User: I have a 71-residue minibinder designed against a bacterial acyl-CoA thioester hydrolase.

Target sequence: MGEKYKFYTPVRVRYADTDAQGHVFFSNYLIYFDQGLTDYLKAVDYSYDKLLQDGIDFFYVDAQCSYKGSARFDEVLNVHTRLTHIGNTSFTFQFAIYKAETDEFIASGRITAVAVSVETRRPVPVPEGLRRAVEVYEGEPLPA

Starting design: SEESIDELAMQLQILLIELKRLKRRLEVLEDNGGDPEAIRRLQERVDQVEAAVARAEREVRIVRERADRDQ

Structure prediction before any mutation:
């Protein structure tokens, strides 16, 4: 909630995202986080497609979501995303979701991913290009 | 319980996201004329995750059905 975000993705809640009462089923917020993360990588000029072309993939090893409100069908959510930490082979994104119309805070979360070689499927160091791209975009260094 | 269903639903969603990324990766590799061995290994991984998704979907259904009976 006190986290500062330069980047967000507007996402419209679809009927398929909701339960019988019209509220987003809580695990479907991970879909919004994943969309925000993918768009964030494009925004910093180090897209998922670029990673794959460089022989690098990643997969999620941890995901957390903390819910404060709920969203309903056809509402627009602003999904704020920032890469906040790069370890050797791991990197962590943080998220905050607000209703676009009211700025009501809905949820926060984090996803930790591990970089792997497409060829060997073993963990590899996070590319230096990704660290540089994020630092340029955010205008400050990432913690080591 | 509701906590167990929630945990299973989160795990299922993580698997679904991974599956979507693997299928995208397979598509890109095929479109770029990738190494046939790399394509085969990636297809095997896709198959493994599809099986994990199917099992997770079954587990969610079983736990939900138990919860409904107990109501």
């Amino acid at each position: 909630m006190g986290e500062k975000y330069k980047f967000y993705t507007p996402v419209r809640v679809r009927y398929a995202d909701t339960d019988a009462q019209g509220h987003v089923f809580f695990s479907n917020y991970l879909i919004y986080f994943d969309q925000g993360l993918t768009d964030y990588l494009k925004a910093v000029d180090y897209s998922y497609d670029k990673l794959l072309q460089d022989g690098i993939d990643f997969f999620y090893v941890d995901a957390q979501c903390s819910y404060k409100g709920s969203a309903r069908f056809d509402e627009v959510l602003n999904v704020h995303t920032r890469l906040t930490h790069i370890g050797n082979t791991s990197f962590t994104f943080q998220f905050a979701i607000y209703k676009a119309e009211t700025d009501e805070f809905i949820a926060s979360g984090r996803i930790t991913a591990v970089a792997v070689s497409v060829e060997t499927r073993r963990p590899v160091p996070v590319p230096e290009g990704l660290r540089r791209a994020v630092e340029v975009y955010e205008g400050e260094p990432l913690p080591a | 319980s509701e906590e167990s269903i929630d945990e299973l639903a989160m795990q299922l969603q993580i698997l679904l996201i991974e599956l979507k990324r693997l299928k995208r990766r397979l598509e890109v590799l095929e479109d770029n004329g990738g190494d046939p061995e790399a394509i085969r290994r990636l297809q095997e991984r896709v198959d493994q995750v599809e099986a994990a998704v199917a099992r997770a979907e079954r587990e969610v259904r079983i736990v939900r059905e138990r919860a409904d009976r107990d109501q």

How does the binder sit?

Model: All the structures and effects here come from computer prediction, and real binding may differ. The binder lies against the target mainly through its first helix. Its Asp6, Ala9 and Met10 gather around target Phe26, Gln13 hydrogen-bonds to target Asn28, and Ile14 and Ile17 rest on target Ala63 and Leu30, respectively. Farther along, binder Arg21, Arg24 and Arg25 form salt bridges with target Asp34, Asp49 and Asp57. On the second helix, Arg45 sits near target Arg121.

User: Call the best design so far the template. Binder Arg25 touches target Leu52 and pairs with Asp57, but lies near the positive Arg121. Which binds more tightly, the Arg25→Ile mutant or the template?

Model: The template is predicted to, so it stays. The model cannot place the mutant reliably. Isoleucine removes a possible repulsion, but the lost salt bridge and shorter reach probably matter more.

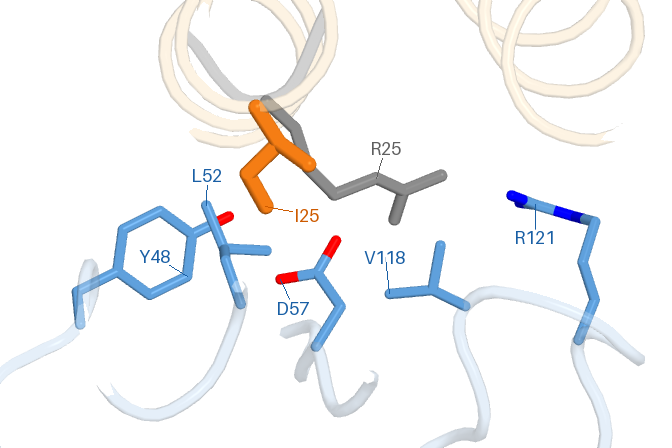
Arg25→Ile laid onto the template's pose near target Leu52, Asp57 and Arg121, with the old side chain gray, the new one orange and target residues blue. These views use one predicted model apiece and draw its polar contacts as dashes; a bond that most other predictions lack is treated as absent in the text.

User: Binder Val28 has no consistent contact with the target. Is Val28→Lys an upgrade?

Model: Yes, a predicted upgrade, and it becomes the template. Lys28 forms a salt bridge with target Asp49. Its long, positively charged side chain apparently reaches an acid that valine cannot use.

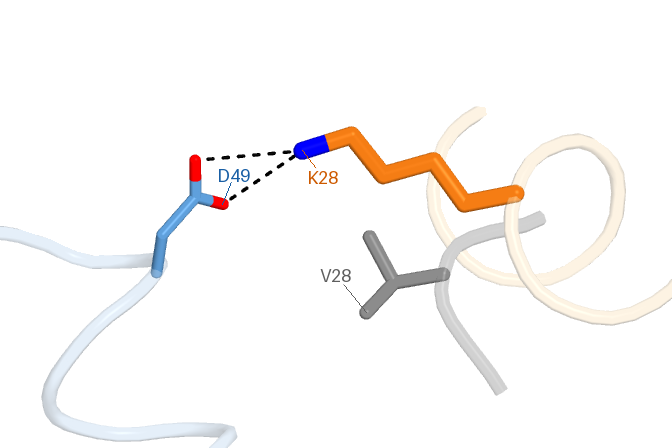
Val28→Lys with target Asp49.

User: In this template, binder Asp6 no longer keeps a steady contact. Is the Asp6→Arg mutant a poorer binder?

Model: No, it is predicted to be a better one, and Arg6 is carried forward. It lies against target Phe26, plausibly because a long side chain covers an aromatic ring better than a short acid does.

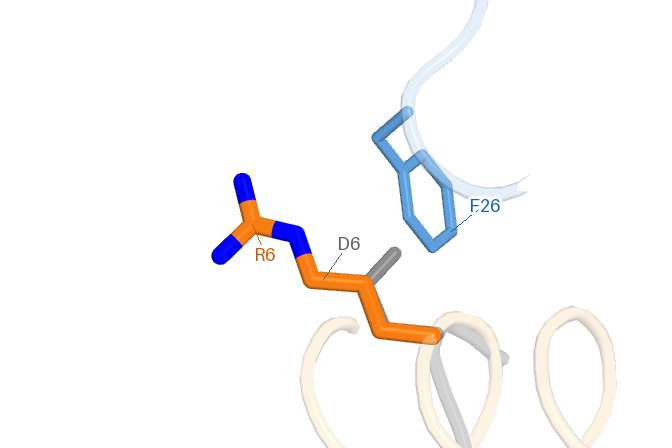
Asp6→Arg with target Phe26.

User: Binder Arg45 is close to the like charge of target Arg121. How does Arg45→Phe affect recognition of the target?

Model: Predicted recognition suffers badly, so Arg45 stays. No dependable binding pose emerges. The contacts don't explain this, though a rigid ring may fit poorly where a flexible, polar side chain is tolerated.

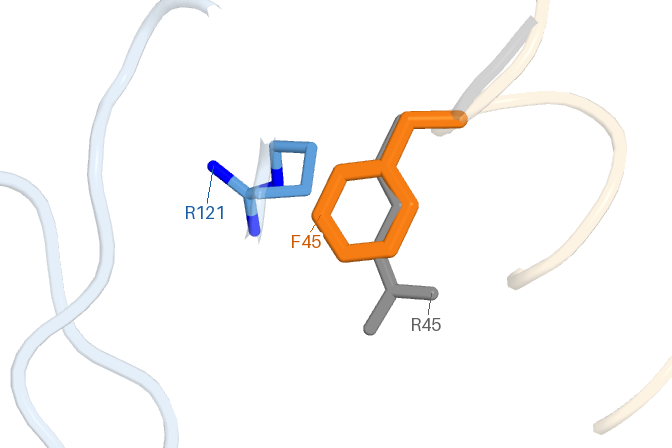
Arg45→Phe laid onto the template's pose beside target Arg121.

User: Binder Ala9 touches target Phe26, while Ile17 rests against Leu30, Asp34 and Tyr60. In what direction, if any, does Ala9→Leu + Ile17→Tyr move binding?

Model: Sharply downward in the prediction, and the pair is dropped. The mutant has no well-defined placement. Both mutations add bulk where the helix already meets the target, so crowding is plausible, but neither can be blamed individually.

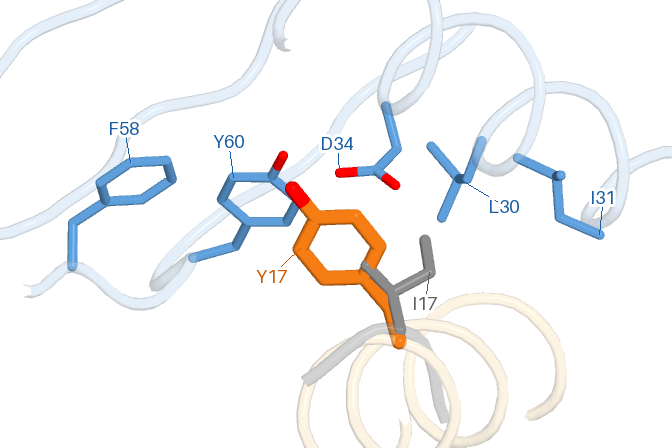
Ile17→Tyr laid onto the template's pose among target Leu30, Asp34 and Tyr60.

User: Binder Gln13 touches target Ser27, Leu30 and Ile31 and hydrogen-bonds to Asn28, and Ile14 touches Tyr60 and Ala63. What is the expected outcome of Gln13→Leu + Ile14→Trp?

Model: Binding is likely impaired, and the template stands. The binder adopts a different pose, with Leu13 against target Leu30, Tyr60 and Ile111, and Trp14 hydrogen-bonded to the backbone of Tyr60. Losing the Asn28 bond, accommodating the large ring, or both could drive the shift.

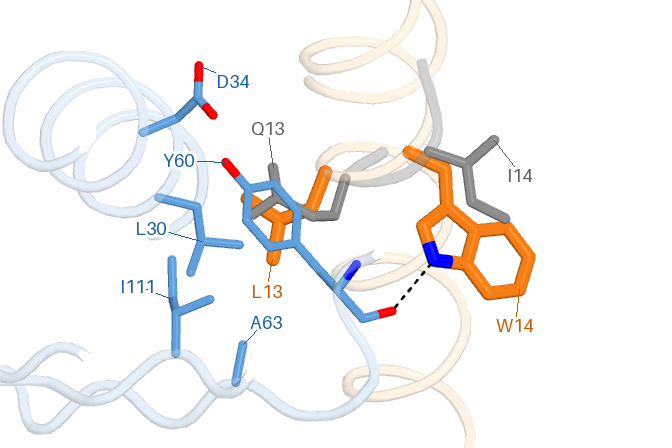
Gln13→Leu + Ile14→Trp, with the old binder laid onto the new pose, near target Leu30, Tyr60 and Ile111.

User: Back to binder Arg45, next to target Arg121. Between the Arg45→Trp mutant and the template, which binds more tightly?

Model: The template, by a wide predicted margin, so it is kept. As with phenylalanine, the model finds no trustworthy pose. Both aromatics remove the like charge and both fare badly, suggesting that ring shape or lost polarity costs more than any repulsion.

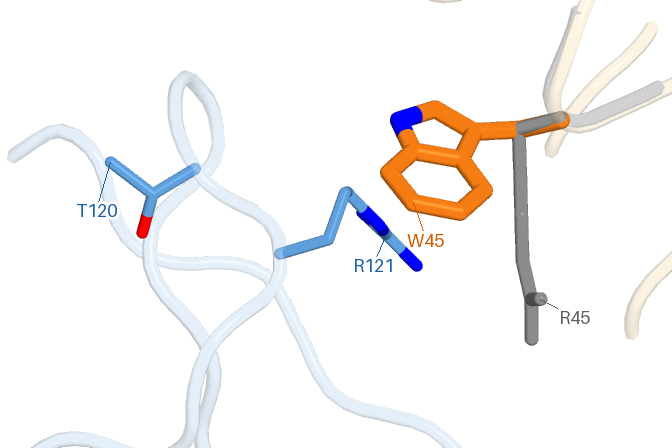
Arg45→Trp laid onto the template's pose beside target Thr120 and Arg121.

User: Binder Met10 nestles against target Phe26, Ser27 and Leu30. Does Met10→Arg count as an upgrade?

Model: No, it is a large predicted downgrade, and Met10 stays. The mutant's position on the target becomes uncertain. Methionine suits this largely nonpolar patch, where arginine would probably have to bury its charge without a partner.

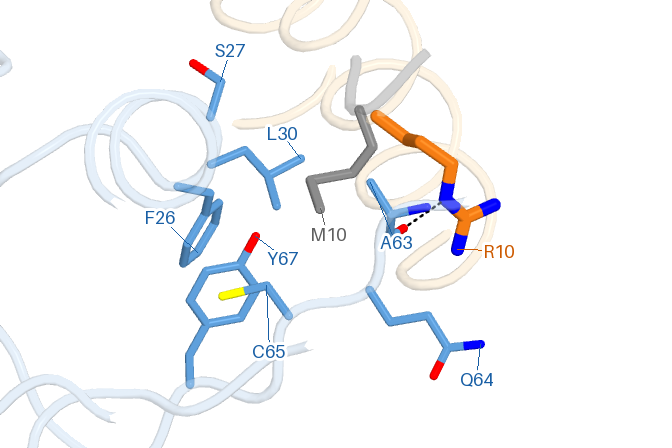
Met10→Arg with target residues including Phe26, Ser27 and Leu30.

User: Binder Arg24 has no steady contact in the current template. Does Arg24→Tyr make a poorer binder?

Model: No, the prediction is a better binder, and this is the new template. Tyr24 lies against target Tyr48 and Asp49 and hydrogen-bonds to Asp49. Tyrosine seems to suit this mixed surface by offering both a ring and a hydroxyl. Elsewhere, binder Arg21 gains packing with target Tyr60, Arg25 trades target Tyr48 for Val118, and Ile14 loses touch with Tyr60.

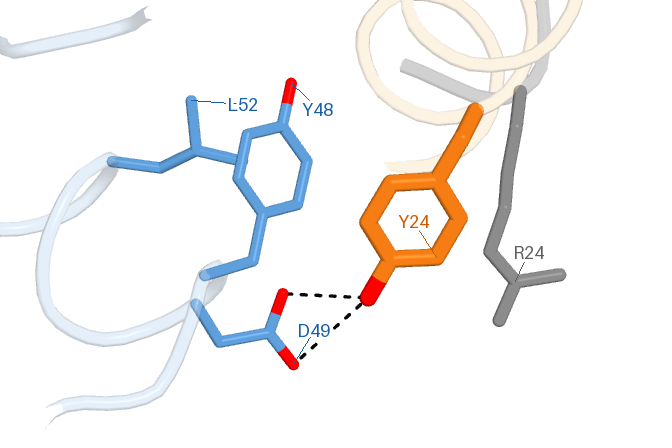
Arg24→Tyr with target Tyr48, Asp49 and Leu52.

User: Binder Arg21 forms a salt bridge with target Asp34, hydrogen-bonds to Tyr60 and lies against Tyr48, Phe58 and Tyr60. What does Arg21→Pro do to recognition?

Model: Recognition is predicted to suffer severely, so Arg21 is retained. No convincing pose remains. Proline cannot supply arginine's polar interactions and tends to break helices, so both the contacts and the helix carrying them are probably harmed.

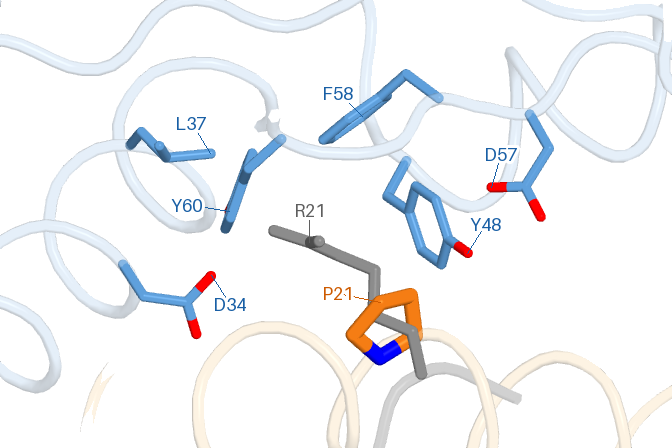
Arg21→Pro with target residues including Asp34, Tyr48, Phe58 and Tyr60.

User: Binder Ile14 now rests only on target Ala63. Which way, if any, does Ile14→Val move binding?

Model: Predicted binding stays put, and so does the template. Val14 just grazes target Leu30, Tyr60 and Ala63. Isoleucine's extra carbon apparently contributes little.

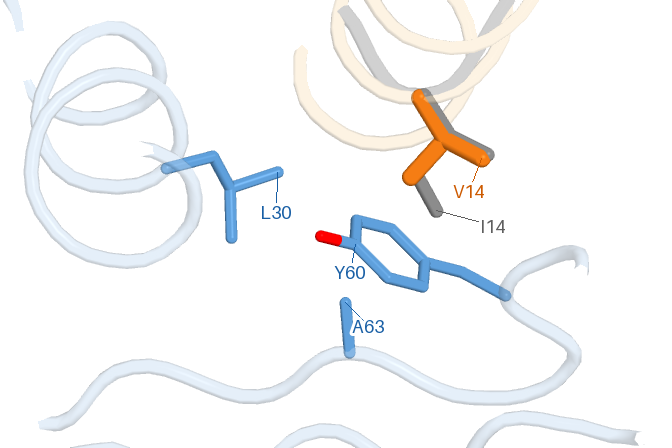
Ile14→Val with target Leu30, Tyr60 and Ala63.

User: Neither Glu30 nor Glu50 of the binder holds a contact with the target. What should I expect from Glu30→Gln + Glu50→Asp?

Model: Binding is likely comparable to the template's, and the pair is not adopted. The new residues also make no lasting contact, which fits conservative changes away from the interface.

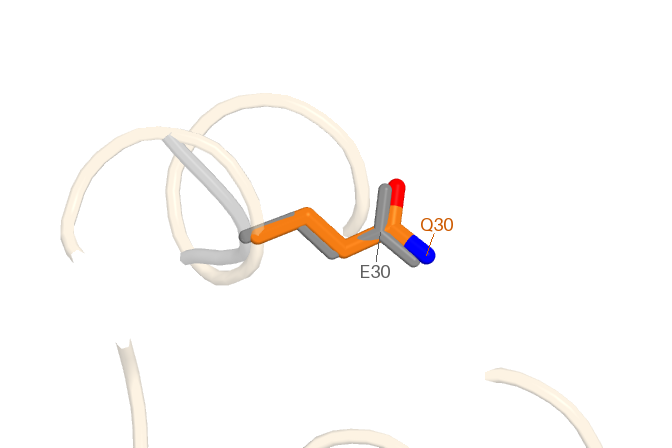
Glu30→Gln, with no target residue close enough to be drawn.

User: Binder Arg6 now touches target Phe26 and Tyr67. Which is the tighter binder, the Arg6→Met mutant or the template?

Model: Neither, as they look equivalent in the prediction, and Arg6 stays. Met6 keeps the Phe26 contact without the one to Tyr67. This suggests that reaching Phe26 matters more here than carrying a positive charge.

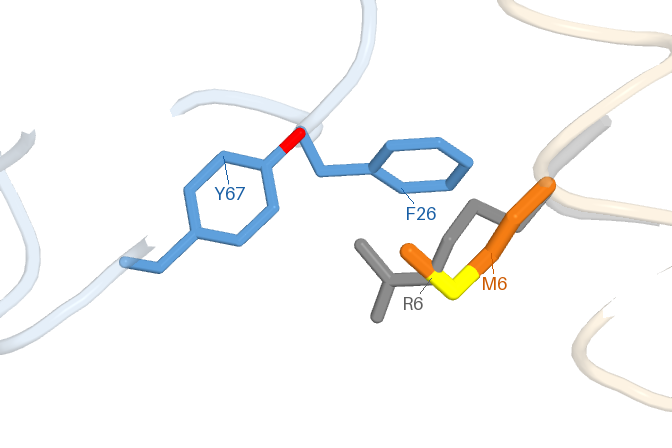
Arg6→Met with target Phe26 and Tyr67.

User: Binder Ile14 touches target Ala63, and Leu42 has no regular contact. Is Ile14→Met + Leu42→Gln an upgrade?

Model: Yes, it is a predicted upgrade, and both mutations enter the template. Met14 reaches target Asp62 as well as Ala63, while Gln42 makes no steady contact. Binder Glu18 gains a salt bridge with target Arg121, Arg21 a hydrogen bond to Thr38, and Arg45 one to the backbone of Val118. Meanwhile Arg21 loses its packing against Tyr60, and Arg25 its bridge to Asp57. Methionine's flexibility may let the helix settle differently, but the two mutations' contributions cannot be separated.

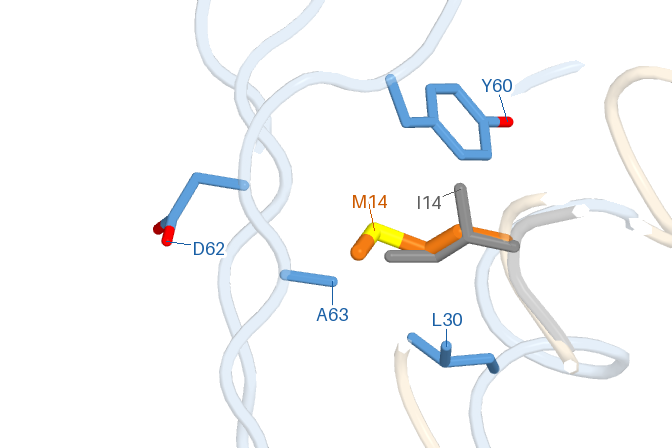
Ile14→Met with target Leu30, Tyr60, Asp62 and Ala63.

User: Binder Glu59, on the second helix, has no steady target contact. Is the Glu59→Ala mutant a poorer binder?

Model: No, it is predicted to be equivalent, and the template is unchanged. Ala59 doesn't engage the target either, and alanine suits helices, so there is probably little to disturb.

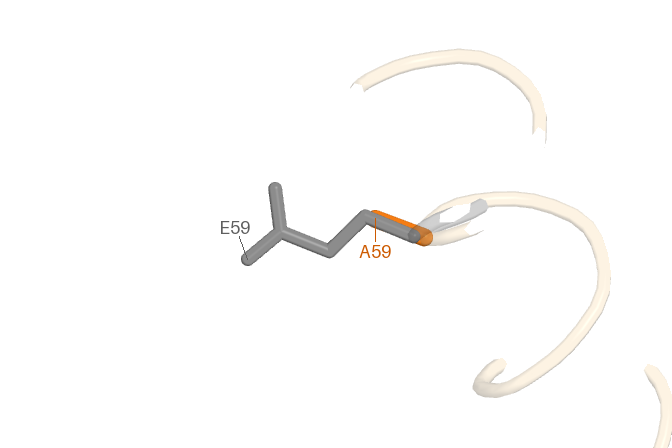
Glu59→Ala, with no target residue near enough to be drawn.

User: Binder Tyr24 lies against target Tyr48, Asp49 and Leu52 and hydrogen-bonds to Asp49. How does Tyr24→Arg affect recognition?

Model: Modelled recognition suffers greatly, so Tyr24 stays. Arg24 only brushes target Tyr48, and binder Glu18 loses its bridge to target Arg121. Together with the earlier swap in the opposite direction, this suggests that tyrosine's fit is worth more here than a positive charge near Asp49.

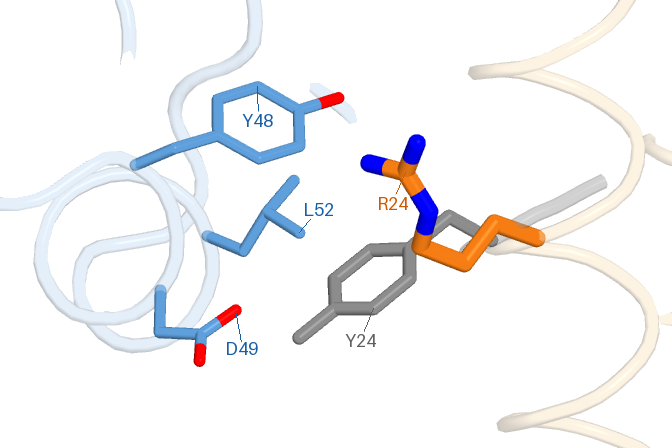
Tyr24→Arg with target Tyr48, Asp49 and Leu52.

User: Binder Met10 touches target Phe26, Ser27, Leu30 and Ala63, and Gln13 touches Ser27, Leu30 and Ile31 while bonding to Asn28. In what direction, if any, does Met10→His + Gln13→His move binding?

Model: Steeply downward, by prediction, and neither is kept. His10 touches only target Leu30. His13 keeps glutamine's packing but hydrogen-bonds to Ser27 instead of Asn28. Binder Glu18 also loses target Phe59 and Arg121, and Arg25 loses Val118. The shorter, stiffer rings may seat the helix less well, though the blame cannot be divided between them.

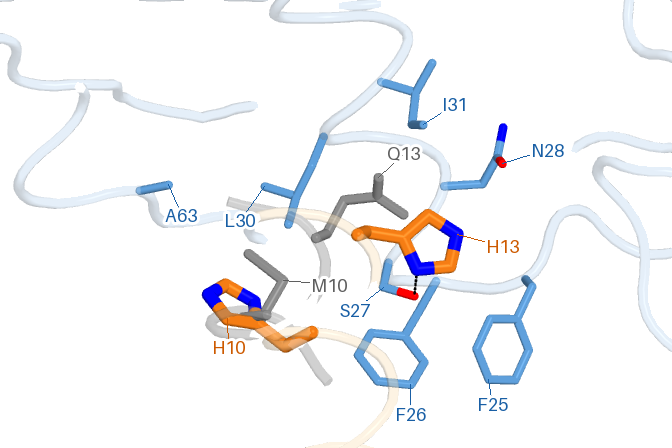
Met10→His + Gln13→His with target residues including Phe26, Ser27, Asn28 and Leu30.

User: Which design is best overall?

Model: The one carrying Asp6→Arg + Ile14→Met + Arg24→Tyr + Val28→Lys + Leu42→Gln. It is predicted to bind far better than the starting design, with a confidently modelled interface.

Final design: SEESIRELAMQLQMLLIELKRLKYRLEKLEDNGGDPEAIRRQQERVDQVEAAVARAEREVRIVRERADRDQ

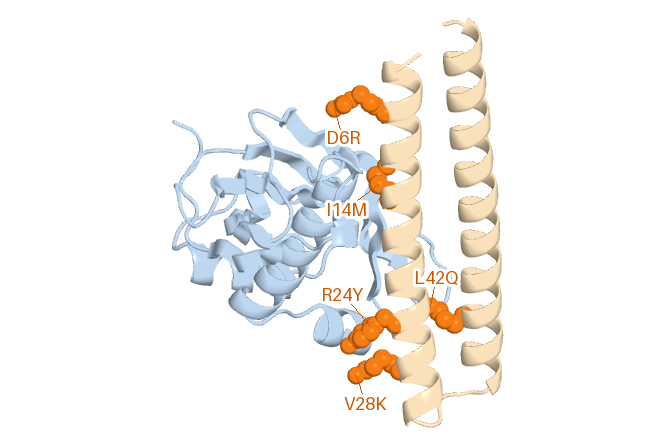
The whole final complex, with the target pale blue, the binder pale orange and side chains that differ from the start as orange spheres.

User: What does this target want from a binder?

Model: The predictions favor an unbroken helix with a nonpolar stretch followed by a more polar one. Around target Phe26 and Leu30, they favor a long side chain at binder position 6, either arginine or methionine, along with Met10 and Gln13, which bonds to target Asn28. Small Ala9, moderate Ile17 and flexible Met14 complete this stretch, though the evidence for them comes from paired mutations.

Farther along, the favored binder residues are Glu18 facing target Arg121, Arg21 bridging to Asp34, Tyr24 against Tyr48 and Asp49, and Arg25 against Leu52 and Val118. Lys28 improves predicted binding when introduced, although its bridge to Asp49 is not among the final contacts. On the second helix, Arg41 pairs with target Glu119, and Arg45 bonds to the backbone of Val118 and Glu119. Binder positions 30, 50 and 59 tolerate the changes tried.

The predictions argue against a charge at binder position 10, proline at 21, arginine at 24, isoleucine at 25, aromatic rings at 45, and added bulk at 9 and 17 together. They also disfavor both pairs that replace Gln13.